# A nanobody against an archaeal response regulator

The target was a two-component system response regulator from a Thermoplasmatota archaeon.

Target sequence: MKKIIAVDDELDLLFTIKKVIEYSNDDYKVTTIDSGKKLFQQLKKETPDLILLDIMMPVENGWEIHKKIKSTPEWSRIPIIFISSVVDDTSKRTAREMGDDYLEKPFTFDDLNTKIKNVLNKIK

Starting nanobody, numbered sequentially like the target: EVQLVESGGGLVQAGGSLGLSCSASGLTVRSYIMGWYRQAPGKQREFVARILPGTLTEYADTVKGRFTISRDNAKNTVYLQMNSLKPEDTAVYYCSSYLLGGTPYWGQGTLVTVSS

Predicted structure:
Amino acid sequence: MKKIIAVDDELDLLFTIKKVIEYSNDDYKVTTIDSGKKLFQQLKKETPDLILLDIMMPVENGWEIHKKIKSTPEWSRIPIIFISSVVDDTSKRTAREMGDDYLEKPFTFDDLNTKIKNVLNKIK
Amino acid sequence: EVQLVESGGGLVQAGGSLGLSCSASGLTVRSYIMGWYRQAPGKQREFVARILPGTLTEYADTVKGRFTISRDNAKNTVYLQMNSLKPEDTAVYYCSSYLLGGTPYWGQGTLVTVSS
Repeated sequence: MKKIIAVDDELDLLFTIKKVIEYSNDDYKVTTIDSGKKLFQQLKKETPDLILLDIMMPVENGWEIHKKIKSTPEWSRIPIIFISSVVDDTSKRTAREMGDDYLEKPFTFDDLNTKIKNVLNKIK
Repeated sequence: EVQLVESGGGLVQAGGSLGLSCSASGLTVRSYIMGWYRQAPGKQREFVARILPGTLTEYADTVKGRFTISRDNAKNTVYLQMNSLKPEDTAVYYCSSYLLGGTPYWGQGTLVTVSS
């Protein structure tokens, strides 16, 4: 069972992401979270195999959340795929330099699935 | 260029059935979230049904059990089978397509009139 956390403040998108990922692979379980506060509460309970992290969120953006995760030894090795509608070479370079990945909105299910498989296969 | 062309609308008696089609070009329906929305006179456009990549479907509560959305990837076409039609189903029906985190494309619509 691979455990995935999806973090985005757009609830309809979160629910859709959970449905399509879990439909594509019975071994995947997605937990949907709509804030940084709830994410950190979840991380204290259980470490996921992957985090899908939206950058543009109203209270605490994905870069701030990412920094907190990477500065915490217990969580610093959790792979992250950023999701953003902002296309910016600096943001893409930053994600790759940290060993994480980036998925630009809008995206197909195939694009999302490929990114997830690539990250999870490297962990095994 | 993305184009969505609806067909199959018309006049039908209450209790009857009608099948709508949406032919797509400029995109592959297999990869998109495809949907049907409707707009009755003087009302806002409302969700009817959608089909996610794969075979996952979702319906508005008002049409569950009566309407069925399906997809034919080989024909690049999406269908809406409407059974047990009611006068409140009268509307212009629009096909939609979108990617995750994106904004939808829309067809021009097809009119469905359900008479008493």

All structures and binding effects described here were computed, and none is an experimental measurement.

## The CDR2 and CDR3 loops

The nanobody mutant combining Leu56 to Met with Gly101 to Ser ranked far lower than the starting design. Leu56 had rested against target Lys19 and Tyr23, while Gly101 had grazed target Leu13, Lys105 and Pro106. The mutant could not be placed reliably, and either substitution may have been responsible.

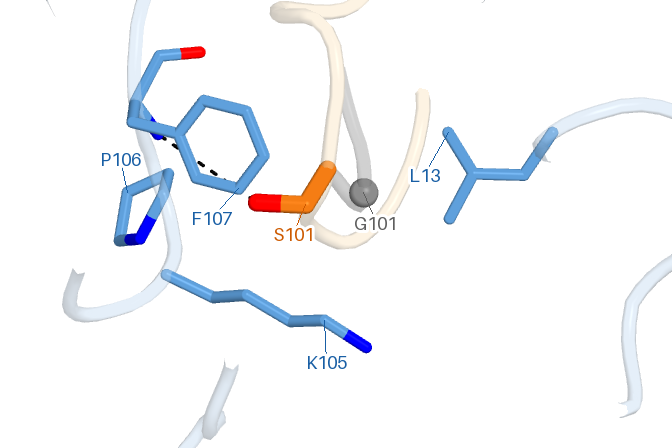
Gly101 to Ser beside target Leu13, Lys105, Pro106 and Phe107, with the old side chain gray, the new one orange and target residues blue. In every panel, a dashed line is a polar contact in that particular model; the text goes by what most predictions agree on, which may be fewer bonds.

Tyr98 to Phe, in CDR3, ranked lower and left the binding mode uncertain. Tyr98 had made no consistent contact with the target, so the interface did not explain the cost of removing its hydroxyl.

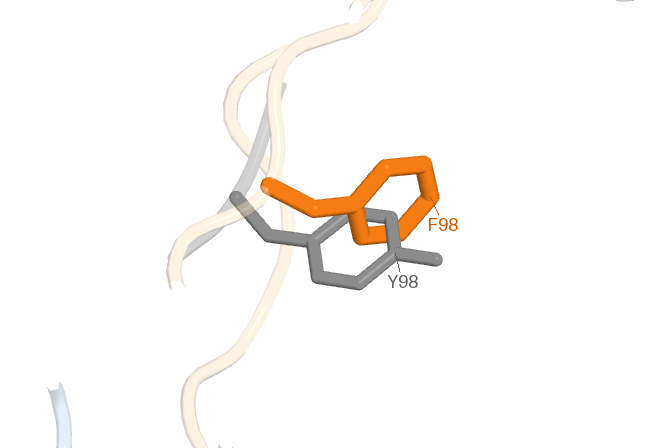
Tyr98 to Phe, with no target residue near enough to be drawn.

Leu100 to Glu with Gly102 to Asp was predicted to destabilize the complex greatly. Leu100 had nestled against target Leu13, Thr16 and Phe107, with a backbone-to-backbone hydrogen bond to Phe107, and Gly102 had skimmed target Pro106. No dependable pose emerged, plausibly because carboxylates are costly to bury against a largely nonpolar surface.

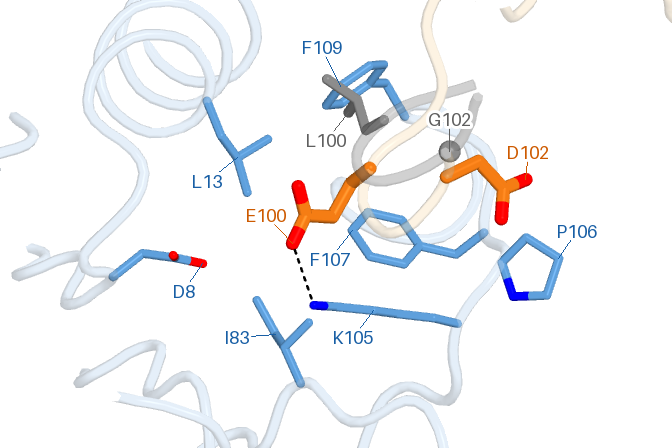
Leu100 to Glu and Gly102 to Asp near target Leu13, Lys105, Pro106 and Phe107.

A mutant carrying Ser31 to Gly, Leu52 to Ile and Thr55 to Ile ranked lower. Ser31, in CDR1, had only brushed target Thr108 and Asp110. In CDR2, Leu52 had leaned on target Lys19 and Val20, and Thr55 had hydrogen-bonded to target Tyr23. An isoleucine side chain cannot make that bond, but with no clear pose the cause remained open.

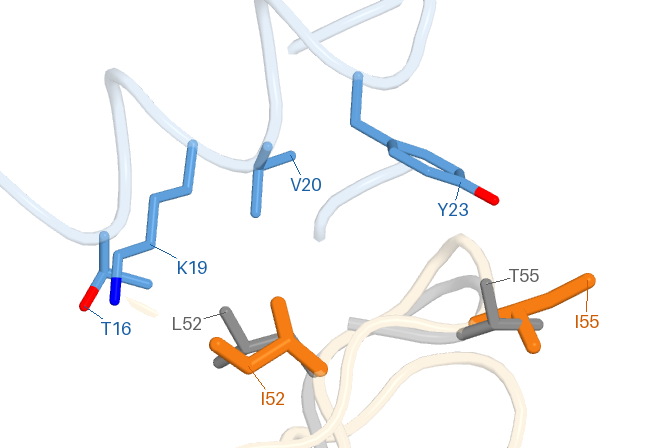
Leu52 to Ile and Thr55 to Ile beside target Thr16, Lys19, Val20 and Tyr23.

Pro53 to Leu with Leu100 to Gly ranked higher and became the working design. Position 53 moved from target Phe109 to target Val20, and nanobody Ile33 came into contact with Phe109. Gly100 gave up the leucine's packing but kept the backbone hydrogen bond to target Phe107. The new contacts may have outweighed that loss, although neither substitution was tested alone.

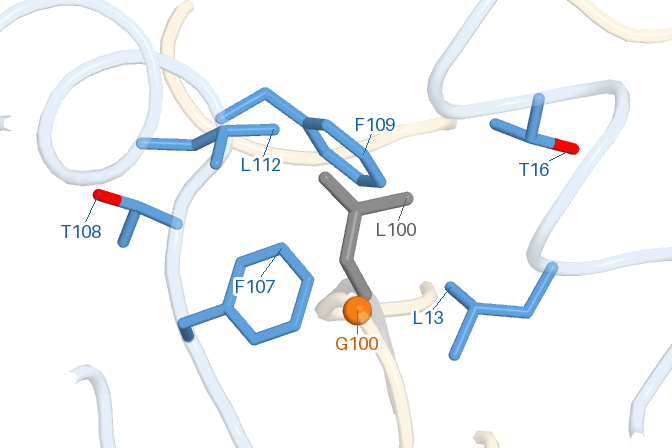
Leu100 to Gly near target Leu13, Thr16, Phe107 and Phe109.

## Around target Thr16 and the Lys105 to Thr108 loop

Together, Ser31 to Gln, Arg50 to Asn and Gly100 to Ser ranked far lower than the working design, with no credible pose. Ser31 had lain at the fringe of target Thr108, Phe109 and Asp110, Arg50 had hydrogen-bonded to target Thr16, and Gly100 had bonded to the target's Phe107 backbone. The shorter asparagine perhaps fell short of Thr16, or serine may have suited its nonpolar surroundings poorly.

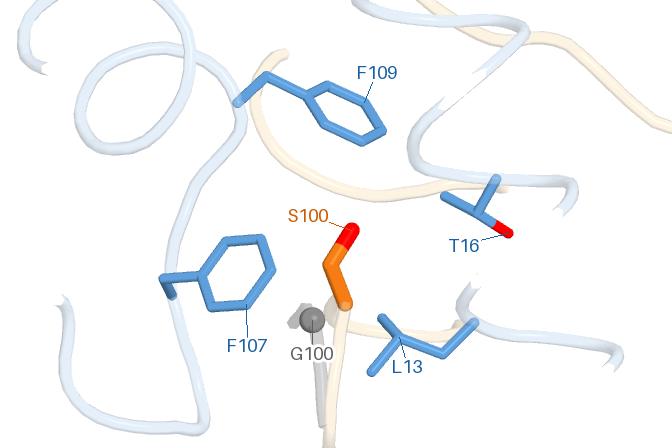
Gly100 to Ser near target Leu13, Thr16, Phe107 and Phe109.

On its own, Gly101 to Leu was predicted to destabilize the complex severely. The glycine had sat in light contact with target Glu10, Leu13, Lys105, Pro106 and Phe107. The mutant had no well-defined placement, suggesting too little room for a side chain.

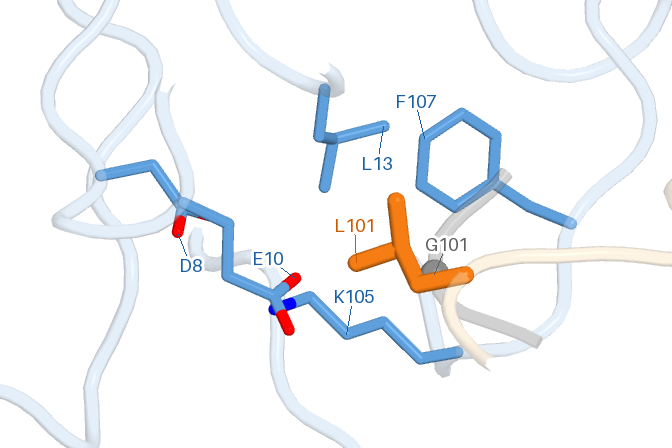
Gly101 to Leu, laid onto the earlier design's pose, near target Glu10, Leu13, Lys105 and Phe107.

Gly101 to Trp ranked far lower, and its pose was also unresolved. The bulky indole probably met the same crowding by target Leu13 and Phe107. Alternatively, CDR3 may have needed backbone angles that only glycine readily adopts. Either reading would also fit the earlier serine mutant.

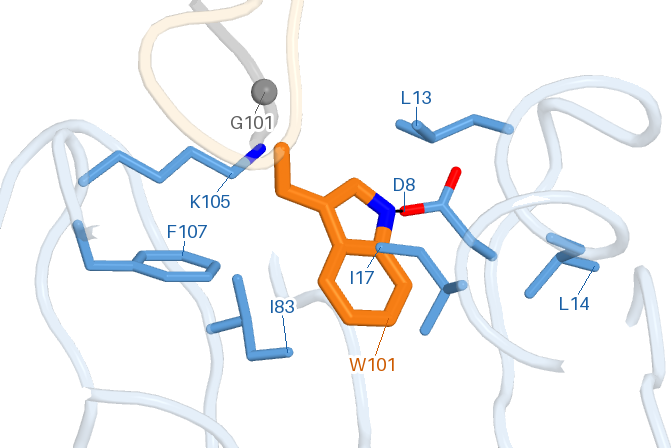
Gly101 to Trp near target Leu13, Ile17, Lys105 and Phe107.

Pairing Leu56 to Arg with Leu99 to His was predicted to be strongly destabilizing. Leu56 had covered target Lys19 and Tyr23, and Leu99 had lain along target Pro106, Phe107 and Thr108. No trustworthy pose remained. Arginine may have repelled Lys19, and histidine may have fitted the loop less well than leucine.

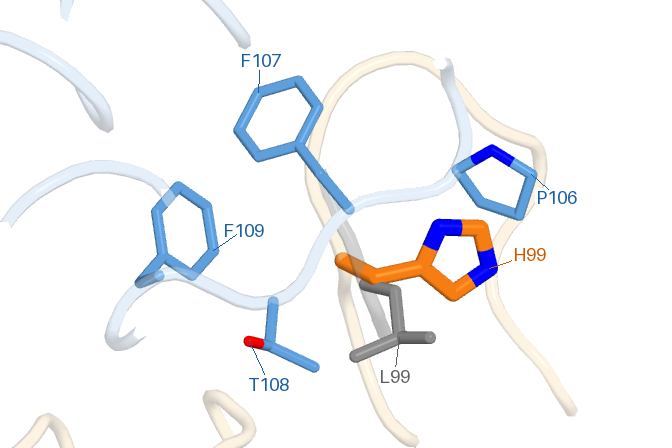
Leu99 to His beside target Pro106, Phe107 and Thr108.

The mutant with Arg50 to Asp and Leu99 to Asn ranked far lower and could not be positioned with confidence. It replaced the arginine that bonded to target Thr16 with a short acid, and put a polar amide where leucine had covered target Pro106 to Thr108. Either loss could have accounted for the result.

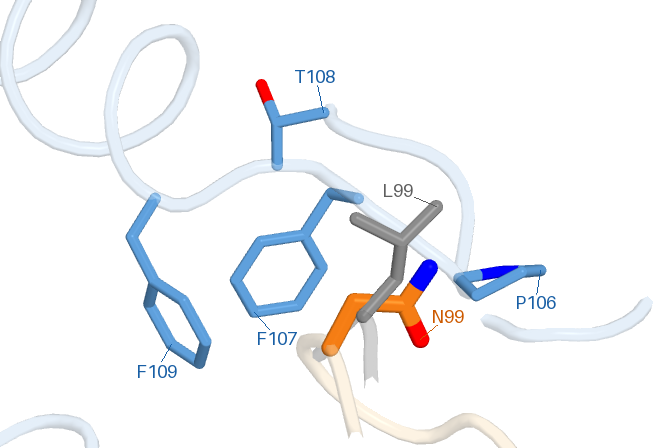
Leu99 to Asn beside target Pro106, Phe107 and Thr108.

## Around target Val20 and Phe109

Leu53 to Gln with Glu58 to Gly ranked far lower, again without a settled pose. Leu53 had pressed on target Val20, and Glu58 had both lain against target Lys19 and formed a salt bridge with it. Glycine removed that charge pair, and glutamine was probably a poorer partner for valine.

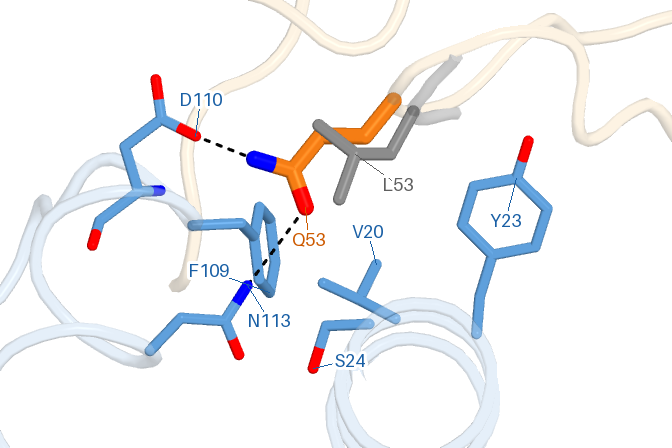
Leu53 to Gln near target Val20, Tyr23 and Phe109.

Gly100 to Ile was predicted to stabilize the complex and was carried forward. The backbone bond to target Phe107 persisted, and the new side chain packed against target Phe107 and Phe109. Nanobody Leu52 left target Val20 and, along with Leu53, met Phe109, while Ser31 settled against target Thr108. Filling the space beside the phenylalanines with a hydrophobic group was the likely benefit.

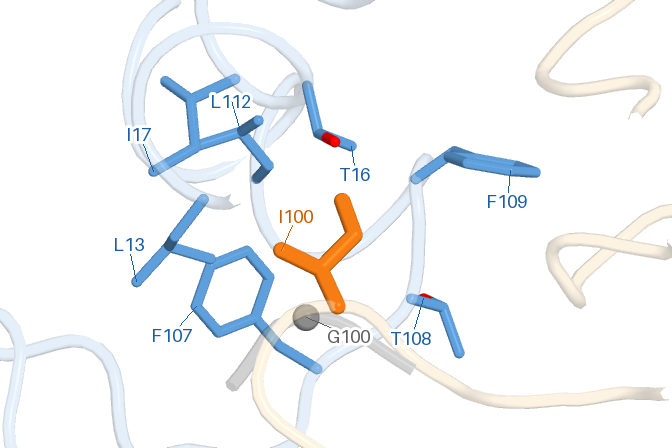
Gly100 to Ile near target Leu13, Thr16, Phe107 and Phe109.

Ser31 to Asn left the ranking essentially unchanged and was not kept. Serine had only rested on target Thr108, whereas asparagine also reached target Asp110, hydrogen-bonding to its side chain and to the backbone of Phe109 and Asp110. Nanobody Leu53 gained target Val20, but Leu52 lost Phe109. The new bonds may have merely repaid the cost of displacing water.

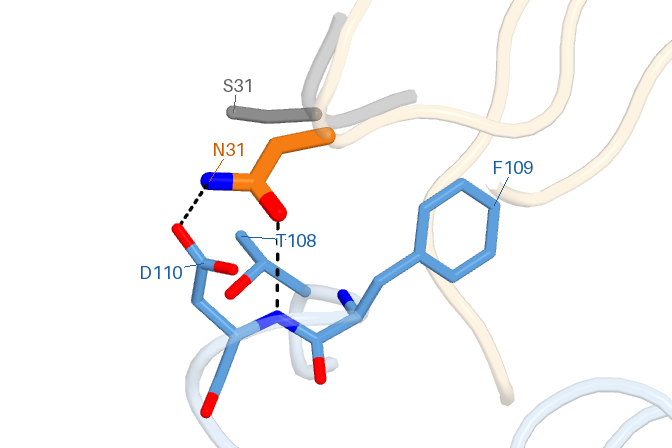
Ser31 to Asn beside target Thr108, Phe109 and Asp110.

Leu53 to Val with Thr103 to Ser ranked higher, giving a new working design. Leucine had touched target Tyr23 and Phe109, and the more compact valine added target Val20. Nanobody Leu52 returned from Phe109 to Val20, while Ile33 lost Phe109 and Ser31 loosened from target Thr108. Position 103 had no lasting target contact before or after, so valine was the likelier contributor, though it was not isolated.

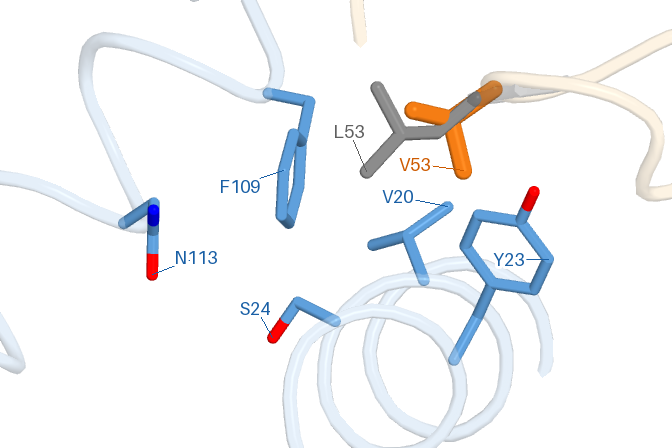
Leu53 to Val near target Val20, Tyr23 and Phe109.

## Target Asp110 and the Phe107 patch

Combining Arg30 to His, Leu52 to Ile and Leu99 to Trp was predicted to destabilize the complex greatly, and no reliable pose was found. Arg30 had formed a salt bridge with target Asp110, which a mostly neutral histidine would be unlikely to keep. Leu52 had contacted target Val20 and Leu99 target Pro106 and Thr108, so altered shape at either site could also have mattered.

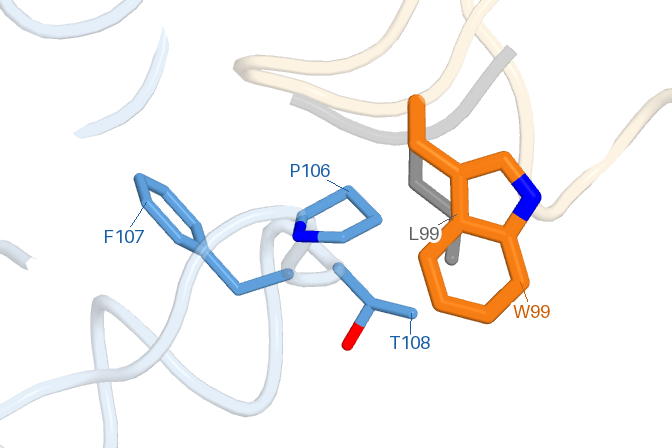
Leu99 to Trp beside target Pro106, Phe107 and Thr108.

Val53 to Thr, Tyr98 to Pro and Ile100 to Leu together ranked far lower, leaving the pose undetermined. Threonine brought a hydroxyl to where valine had met target Val20, Tyr23 and Phe109. Tyr98 had no regular target contact, but proline could have distorted the backbone leading to position 100, where isoleucine had engaged target Phe107 and Phe109.

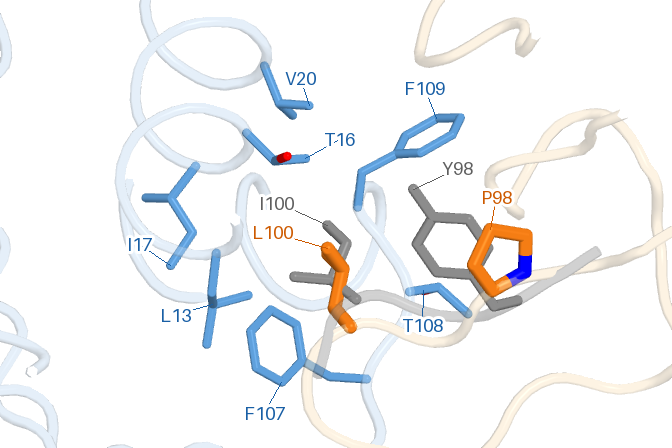
Ile100 to Leu and Tyr98 to Pro, with target Leu13, Thr16, Phe107 and Phe109.

A mutant with Ser31 to Asn, Tyr32 to Val and Tyr98 to Lys ranked higher and became the working design. Where serine had grazed target Thr108, Asn31 packed against and hydrogen-bonded to target Thr108 and Asp110, and also bonded to the backbone of Phe109 and Asp110. Val32 brushed Thr108 and Phe109, while Lys98, like both tyrosines before, had no persistent target contact.

Elsewhere, nanobody Ile33 regained Phe109, and Arg50 traded its bond to target Thr16 for a salt bridge with target Asp12. Leu52 and Glu58 lost their packing on target Val20 and Lys19, respectively. Since Asn31 alone had been neutral in an earlier background, replacing the tyrosines may have helped the loops settle, but no single substitution could be credited.

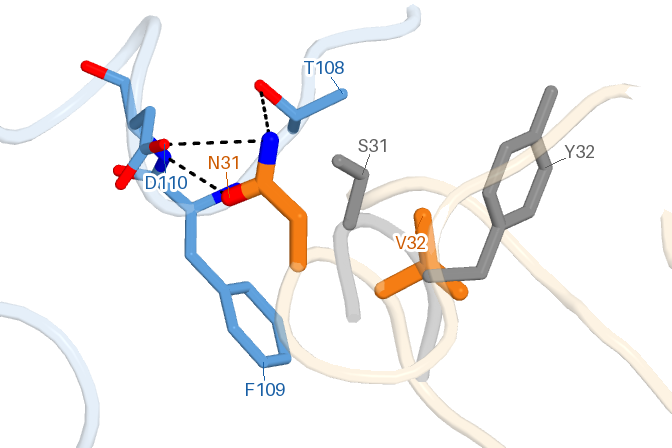
Ser31 to Asn and Tyr32 to Val beside target Thr108, Phe109 and Asp110.

Asn31 to Thr with Ile100 to Leu ranked about level with the working design and was not adopted. Thr31 lost asparagine's side-chain hydrogen bonds but kept the packing on target Thr108 and Asp110 and the backbone bond to Phe109. Leu100 matched isoleucine's contacts with target Leu13, Thr16, Phe107 and Phe109, including the backbone bond. This suggested that leucine was not the main problem in the earlier Pro98 mutant.

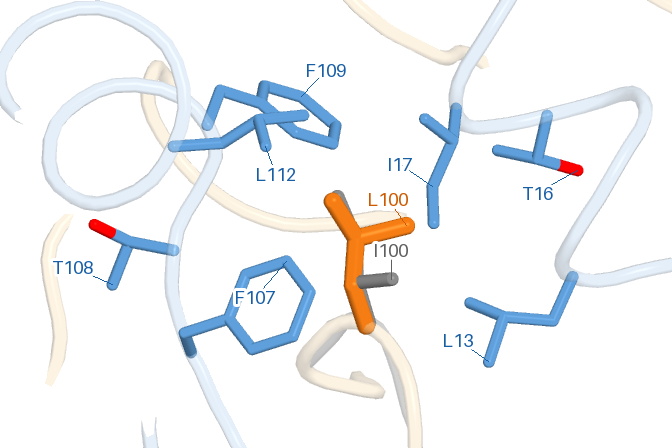
Ile100 to Leu near target Leu13, Thr16, Phe107 and Phe109.

## The whole interface

The best design carried Ser31 to Asn, Tyr32 to Val, Pro53 to Val, Tyr98 to Lys, Leu100 to Ile and Thr103 to Ser. It ranked far higher than the start, with a confidently predicted interface.

Final nanobody: EVQLVESGGGLVQAGGSLGLSCSASGLTVRNVIMGWYRQAPGKQREFVARILVGTLTEYADTVKGRFTISRDNAKNTVYLQMNSLKPEDTAVYYCSSKLIGGSPYWGQGTLVTVSS

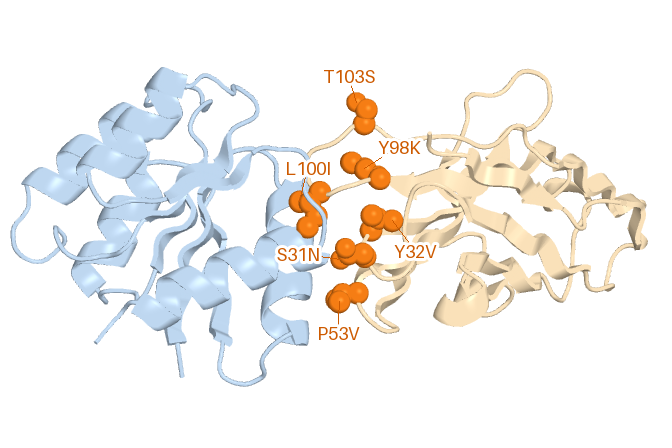
The whole final complex, with the target pale blue, the nanobody pale orange and side chains that differ from the start as orange spheres.

The predictions favored a hydrophobic center. Nanobody position 100 suited isoleucine or leucine, packed against target Leu13, Thr16, Phe107 and Phe109 and hydrogen-bonded to the Phe107 backbone. Around it, Leu99 covered target Pro106 to Thr108, Ile33 met Thr16 and Phe109, and a compact Val53 fitted among Val20, Tyr23 and Phe109. Leu52 and Leu56 rested on target Thr16 and Lys19, and Glu58 on Phe15.

At the rim, the favored design paired Arg30 and Arg50 with target Asp110 and Asp12. Position 31 accepted asparagine or threonine against target Thr108 and Asp110, and its side-chain hydrogen bonds appeared dispensable.

The predictions argued most clearly against replacing Gly101 with a bulky residue. They also disfavored polar side chains at nanobody positions 53, 99 and 100, tryptophan at 99, proline at 98 and loss of either arginine, although that evidence came only from combined substitutions.